Substitutions in a nanobody against a bacterial DUF6504 protein

The target was a bacterial DUF6504 domain-containing protein, or possibly one domain of it.

Target sequence: MAESIKEDIKVIAVFDKGVKPVKFRWRGRLFAITEVTHTWSSREGSSSILHFSVTDGASLFELVYNQASMRWSIEASE

Starting nanobody, numbered sequentially along the chain: QVQLVESGGGLVQAGGSLRLSCAASGRTSNLAAMGWFRQAPGKEREFVAAIDLFDDSTYYADSVKGRFTISRDNAKNTVYLQMNSLKPEDTAVYYCAAVEEYPGGEIKPSEVDYWGQGTQVTVSS

Structure prediction before any mutation:
């Protein structure tokens, strides 16, 4: 059984009293986020990690933002 | 699934300007980039310009750099080609193109998912 790993992605986000992802590119395709369904945070060492469960109206995705490195990644989608 | 309709072509004297528009309709949410190609009589269709729909970055063929500008309306599925300092060599049918996957850079004709019907641009001396 193979487990998926995180993939680096490009994200357009709004930084206004917090962080809100708006669209992302994954594997050459553009996804427009219609809703952020869950947000939560965690820590990885000294790094604050923001998690976003999002939908484009068809699928669910988990986007991860490392506030220290300013890098976005995507985890397994359904 | 996606239809592309070009407009704005016509006859113009050398040194003049034209602005082409390409309106995309249908299932446009899957588009990653749009661009322009042109084909002069007896020549192969050649790349002119592309715009990345993710971040609006642009790419141009060397022959048009500094004279042509590709842009889009943020609220619309419409892409524009502003053509300035036109030369007789720019005479061609101009085609709008759209792709669903875009790694960046020049769009190759084989990568194009949707073509418009073309609009004629004629530059006279």
């Amino acid at each position: 059984m193979a487990e998926s790993i995180k993939e680096d992605i490009k994200v357009i986000a709004v930084f206004d009293k917090g962080v809100k992802p708006v669209k992302f590119r994954w594997r050459g395709r553009l996804f427009a986020i219609t809703e952020v369904t869950h947000t939560w945070s965690s820590r990885e060492g000294s790094s604050s990690i923001l998690h976003f469960s999002v939908t484009d109206g068809a699928s669910l995705f988990e986007l991860v933002y490392n506030q220290a490195s300013m890098r976005w990644s995507i985890e397994a989608s359904e | 699934q996606v239809q592309l309709v070009e407009s704005g072509g016509g006859l113009v004297q050398a040194g003049g300007s034209l602005r082409l528009s390409c309106a995309a309709s249908g299932r446009t949410s899957n588009l990653a980039a749009m661009g322009w190609f042109r084909q002069a009589p007896g020549k192969e269709r050649e790349f002119v310009a592309a715009i990345d729909l993710f971040d609006d970055s642009t790419y141009y063929a060397d022959s048009v750099k500094g004279r042509f500008t590709i842009s889009r309306d943020n609220a619309k599925n419409t892409v524009y080609l502003q053509m300035n300092s036109l030369k007789p060599e720019d005479t061609a049918v101009y085609y709008c193109a759209a792709v669903e996957e875009y790694p960046g850079g020049e769009i190759k004709p084989s990568e194009v998912d949707y073509w418009g019907q073309g609009t004629q641009v004629t530059v006279s001396s």

Every structure and binding outcome described here was predicted by computation, not measured.

The first variant carried Tyr102→Phe, which removed a hydroxyl from the nanobody's CDR3. The starting design, serving as the parent, had no reliable pose, so Tyr102 had no known partners. The substitution was computed to be unfavorable. The variant also lacked a reliable pose, leaving no contacts to explain the result.

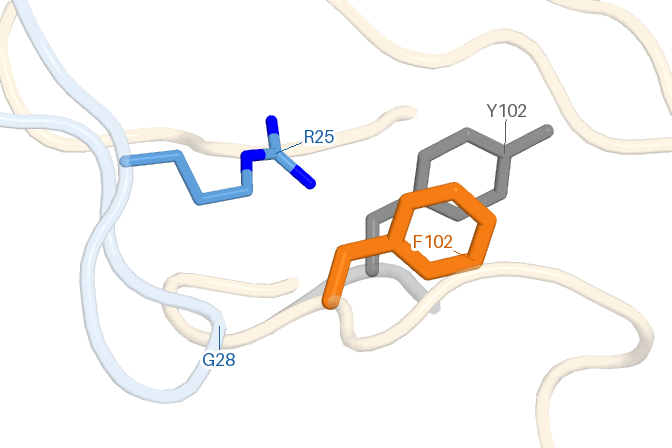
Tyr102→Phe near target Arg25 and Gly28, with the old side chain in gray, the new one in orange and target residues in blue. Here and below, any dashes link polar atoms that lie close in one sampled model; the text goes by what most predictions agree on, which may be fewer bonds.

Asp52→Asn neutralized a charge in CDR2, where the parent's contacts were likewise unknown. This was computed to be unfavorable, and the complex remained too uncertain to say why.

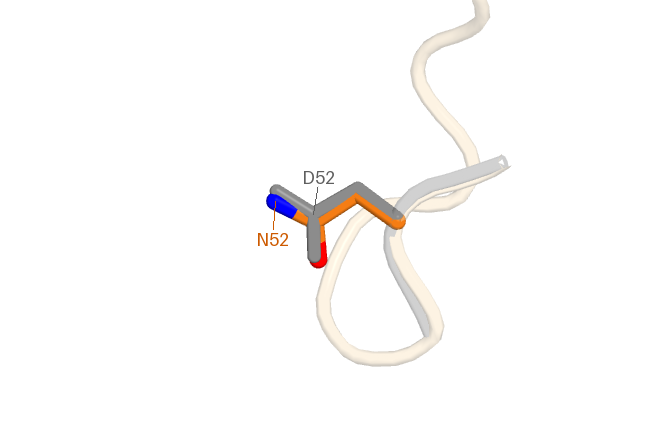
Asp52→Asn, with the old binder laid onto the new pose and no target residue close enough to draw.

Phe54→Tyr added a hydroxyl in CDR2, while Glu100→Asp shortened an acidic side chain in CDR3. Neither old residue had established contacts. The pair was computed to be unfavorable. No dependable pose emerged, and the two effects could not be separated.

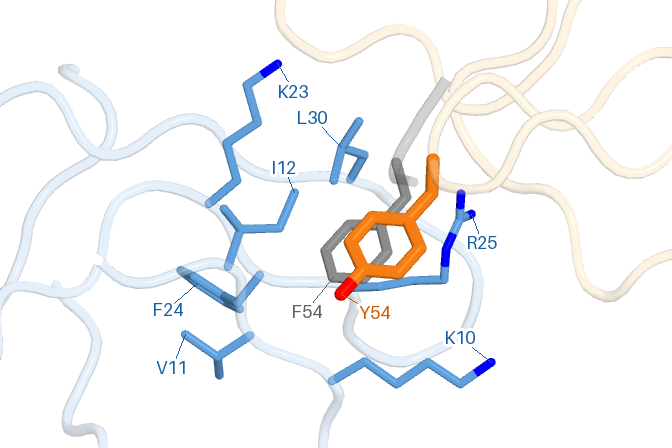
Phe54→Tyr beside target Lys10, Val11, Ile12, Lys23, Phe24, Arg25 and Leu30.

Phe54→Glu exchanged the same aromatic ring, still without known partners, for a negative charge. The computed effect was unfavorable, again with no trustworthy pose to interpret.

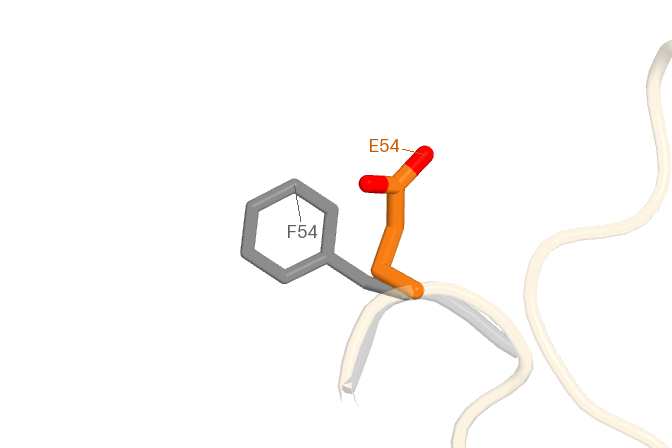
Phe54→Glu, with the old binder laid onto the new pose and no target residue within drawing range.

Phe54→His and Tyr102→Leu together replaced those two unplaced aromatic residues with a smaller polar ring and an aliphatic side chain. This variant was computed to be unfavorable. Its placement stayed uncertain, so the starting design remained the parent.

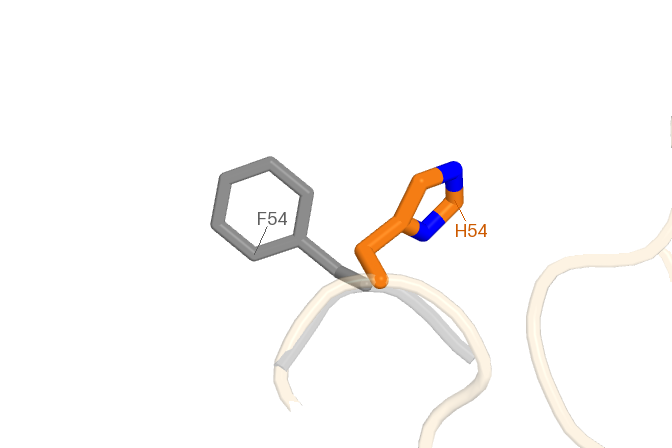
Phe54→His, with the old binder laid onto the new pose and no target residue near enough to show.

Leu31→Val shortened a CDR1 side chain, and Glu101→Arg reversed a charge in CDR3, both at positions with no defined contacts. The combination was computed to be favorable and became the parent. A credible pose now appeared. Arg101 hydrogen-bonded to the backbone of target Arg27 and packed against Arg27 and Gly28 in a target loop, despite lying near the like-charged Arg29. Val31 only grazed target Leu30. The contacts suggested that arginine contributed more, although neither substitution was tested alone.

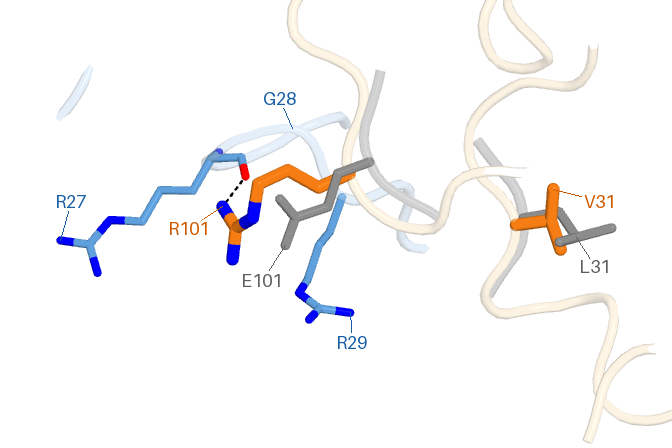
Glu101→Arg and Leu31→Val, with target Arg27, Gly28 and Arg29.

Arg101→Asn put a short, neutral side chain in place of the one resting on the target's Arg27–Gly28 loop. It was computed to be strongly unfavorable, and the pose was no longer reliable. Asparagine can donate hydrogen bonds but probably lacked the reach to bond and pack as arginine had. Relieving the repulsion with Arg29 apparently did not compensate.

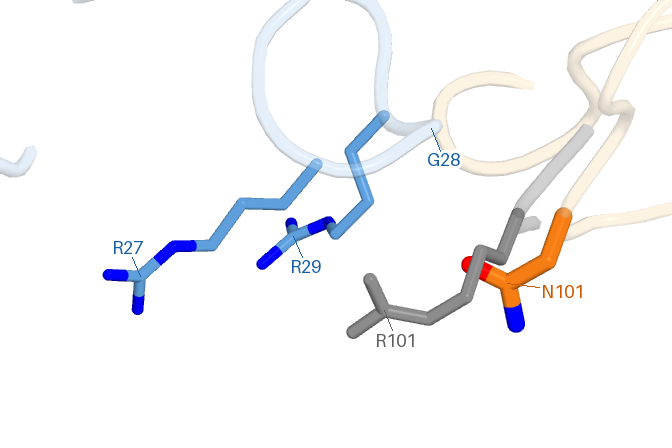
Arg101→Asn beside target Arg27, Gly28 and Arg29.

Phe54→Ser came next. In the current parent, Phe54 packed against target strand residues Lys10, Val11, Ile12, Lys23, Phe24, Arg25 and Leu30, and its backbone hydrogen-bonded to Lys23. The substitution was computed to be highly unfavorable, with no dependable pose. Serine was probably too small and polar to cover this patch of hydrophobic side chains and lysine and arginine stems.

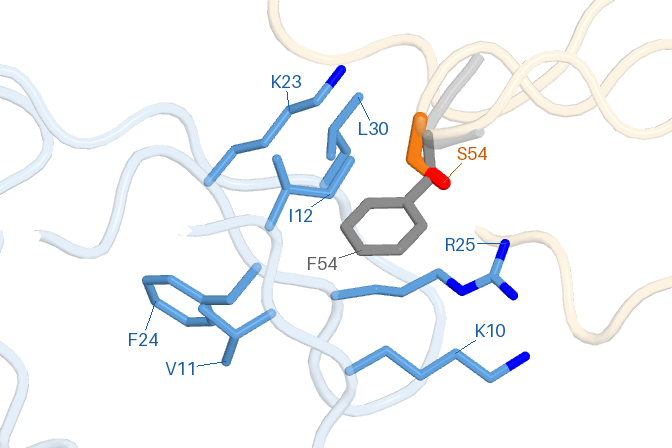
Phe54→Ser laid onto the parent's pose, among target residues including Val11, Ile12, Phe24 and Leu30.

Phe54→Ser was then paired with Arg101→His, altering both the ring on the target's strands and the side chain on its loop. The computed result was strongly unfavorable, and the pose was lost. Since serine alone had done as much, this revealed little about histidine except that it offered no rescue.

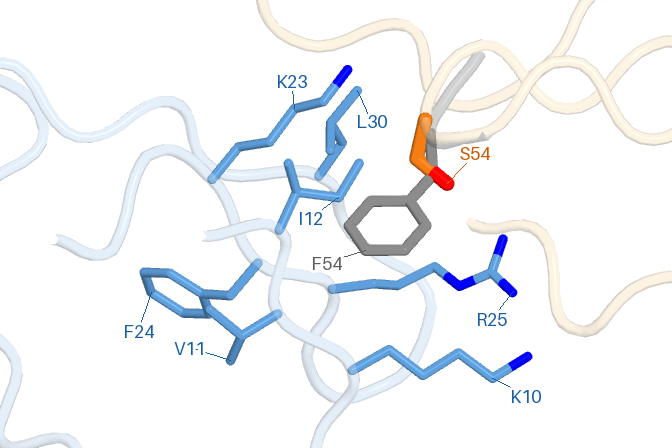
Phe54→Ser from the double variant, laid onto the parent's pose near target Val11, Ile12, Phe24 and Leu30.

Leu53→Phe enlarged a CDR2 residue that only brushed target Lys23 and Leu30. This was computed to be favorable and was carried forward. The backbone of Phe53 hydrogen-bonded to Lys23, while neighboring Phe54 stopped packing on that lysine but kept its own backbone bond to it. The new ring showed no steady packing, so the gain may have come from a subtle repositioning of CDR2.

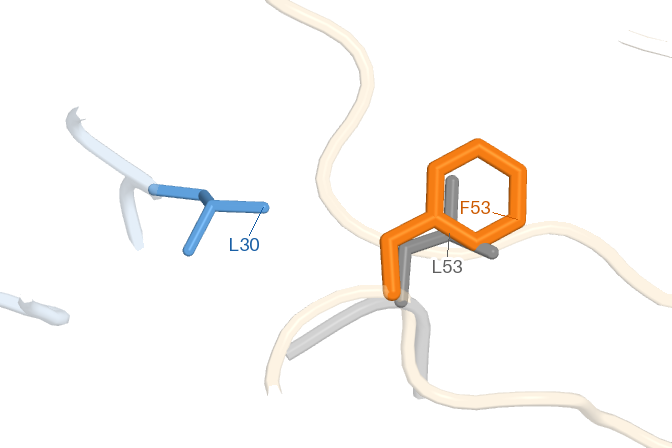
Leu53→Phe beside target Leu30.

Asp52→Gly removed a side chain that, in this parent, formed a salt bridge with target Arg25. The change was computed to be very unfavorable and left no reliable pose. Loss of the charge pair was the likely cause, consistent with the earlier result for neutral asparagine, though glycine may also have loosened the loop.

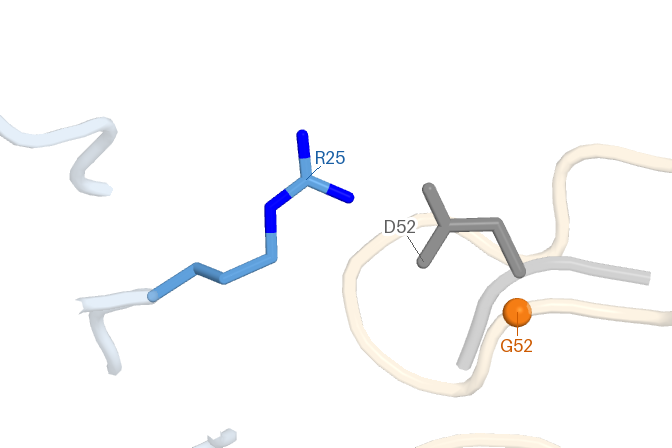
Asp52→Gly beside target Arg25.

Phe54→Trp and Tyr102→Trp enlarged two aromatic residues. Phe54 lay on the hydrophobic strand patch, and Tyr102 made a backbone-to-backbone hydrogen bond with target Gly28. Together they were computed to be strongly unfavorable, and the nanobody could not be placed with confidence. Either bulky indole might have disturbed the fit, but the pairing hid which.

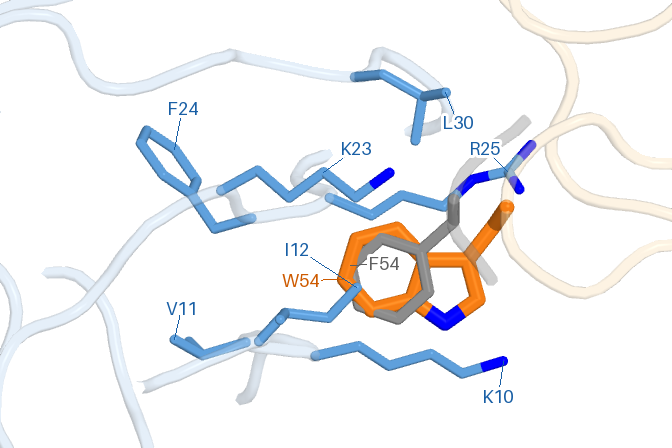
Phe54→Trp among target Lys10, Val11, Ile12, Lys23, Phe24, Arg25 and Leu30.

Pro103→Tyr replaced a CDR3 residue that had no consistent contact with the target. Computed to be favorable, this variant became the parent. Tyr103 hydrogen-bonded to the backbone of target Arg27 and packed against Arg27 and Gly28. A flat ring suits the exposed backbone around a glycine, and tyrosine probably helped by adding a second hold on this loop alongside Arg101.

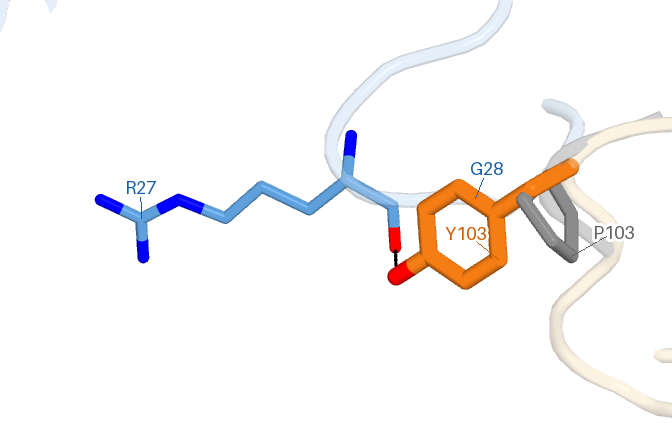
Pro103→Tyr beside target Arg27 and Gly28.

Ala32→Leu in CDR1 was combined with Tyr102→Leu. Both old residues bonded through their backbones, Ala32 to target Arg25 and Tyr102 to target Gly28. The pair was computed to be highly unfavorable, with no credible pose. Leucine retains those backbone groups, so crowding at position 32 or altered CDR3 shape might have pulled them out of alignment. Neither effect was isolated.

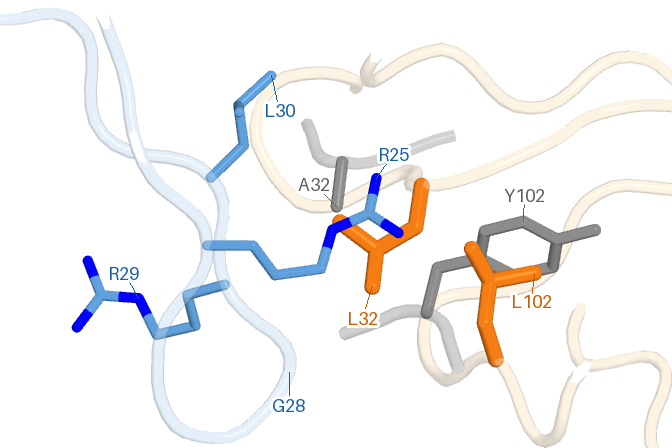
Ala32→Leu and Tyr102→Leu, with target Arg25, Gly28, Arg29 and Leu30.

Phe54→Lys placed a flexible, positive side chain where the ring covered target Val11, Ile12, Phe24, Leu30 and their neighbors. The computed effect was strongly unfavorable, and the pose became unreliable. Lysine probably could not reproduce the ring's packing, and it brought like charge toward target Lys10, Lys23 and Arg25.

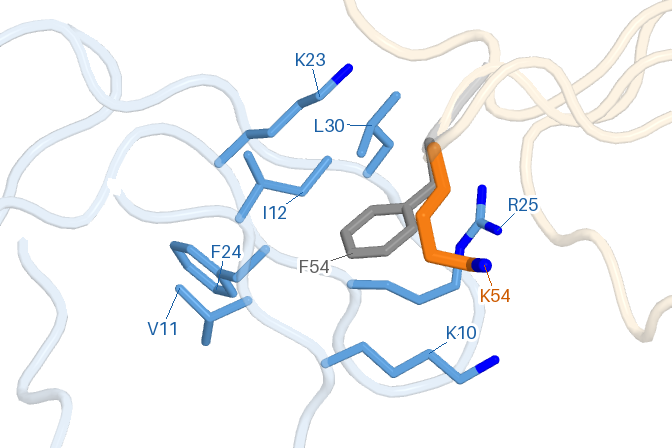
Phe54→Lys laid onto the parent's pose, near target residues including Lys10, Ile12, Lys23 and Arg25.

Phe54→Arg was combined with Arg101→Gly. Phe54 occupied the strand patch, while Arg101 still bonded to the backbone of target Arg27 and now packed on Gly28 and Arg29. This variant was computed to be very unfavorable and had no dependable pose. Both anchors were probably weakened, although their shares of the loss were unknown.

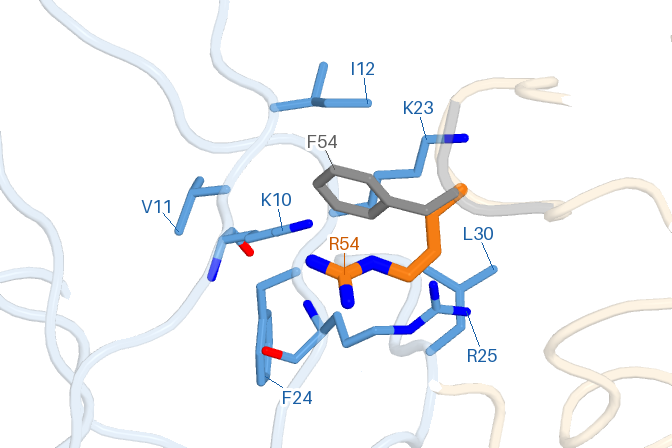
Phe54→Arg laid onto the parent's pose, near target residues including Lys10, Ile12, Lys23 and Arg25.

The best design overall carried Leu31→Val, Leu53→Phe, Glu101→Arg and Pro103→Tyr. It was computed to be far more favorable than the start, with moderate confidence in its predicted interface.

Final sequence: QVQLVESGGGLVQAGGSLRLSCAASGRTSNVAAMGWFRQAPGKEREFVAAIDFFDDSTYYADSVKGRFTISRDNAKNTVYLQMNSLKPEDTAVYYCAAVERYYGGEIKPSEVDYWGQGTQVTVSS

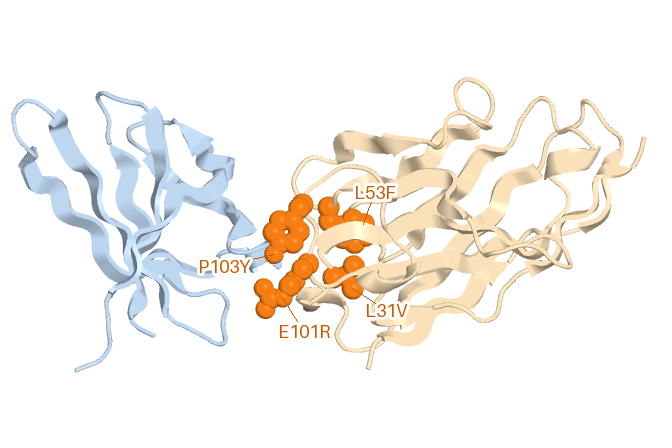
The final complex, with the target in pale blue, the nanobody in pale orange and side chains that differ from the start as orange spheres.

On this target's strands, the predictions favored phenylalanine at nanobody position 54 to cover the patch around Val11, Ile12, Phe24 and Leu30, aspartate at 52 to pair with Arg25, and phenylalanine at 53 beside Lys23. On the target's Arg27–Gly28 loop, they favored side chains able both to pack and to hydrogen-bond to the backbone, namely arginine at 101 and tyrosine at 103. Backbone bonds from nanobody Ala32 and Tyr102 completed the interface, and no variant that altered either residue improved on its parent.

The predictions argued against small or charged residues at 54, removal of the acid at 52, and short side chains at 101. Positive charge on the nanobody was tolerated in places, since Arg101 lay near target Arg29 and framework Arg72 near target Lys23. Even on this basic surface, shape and hydrogen bonding appeared to matter alongside charge.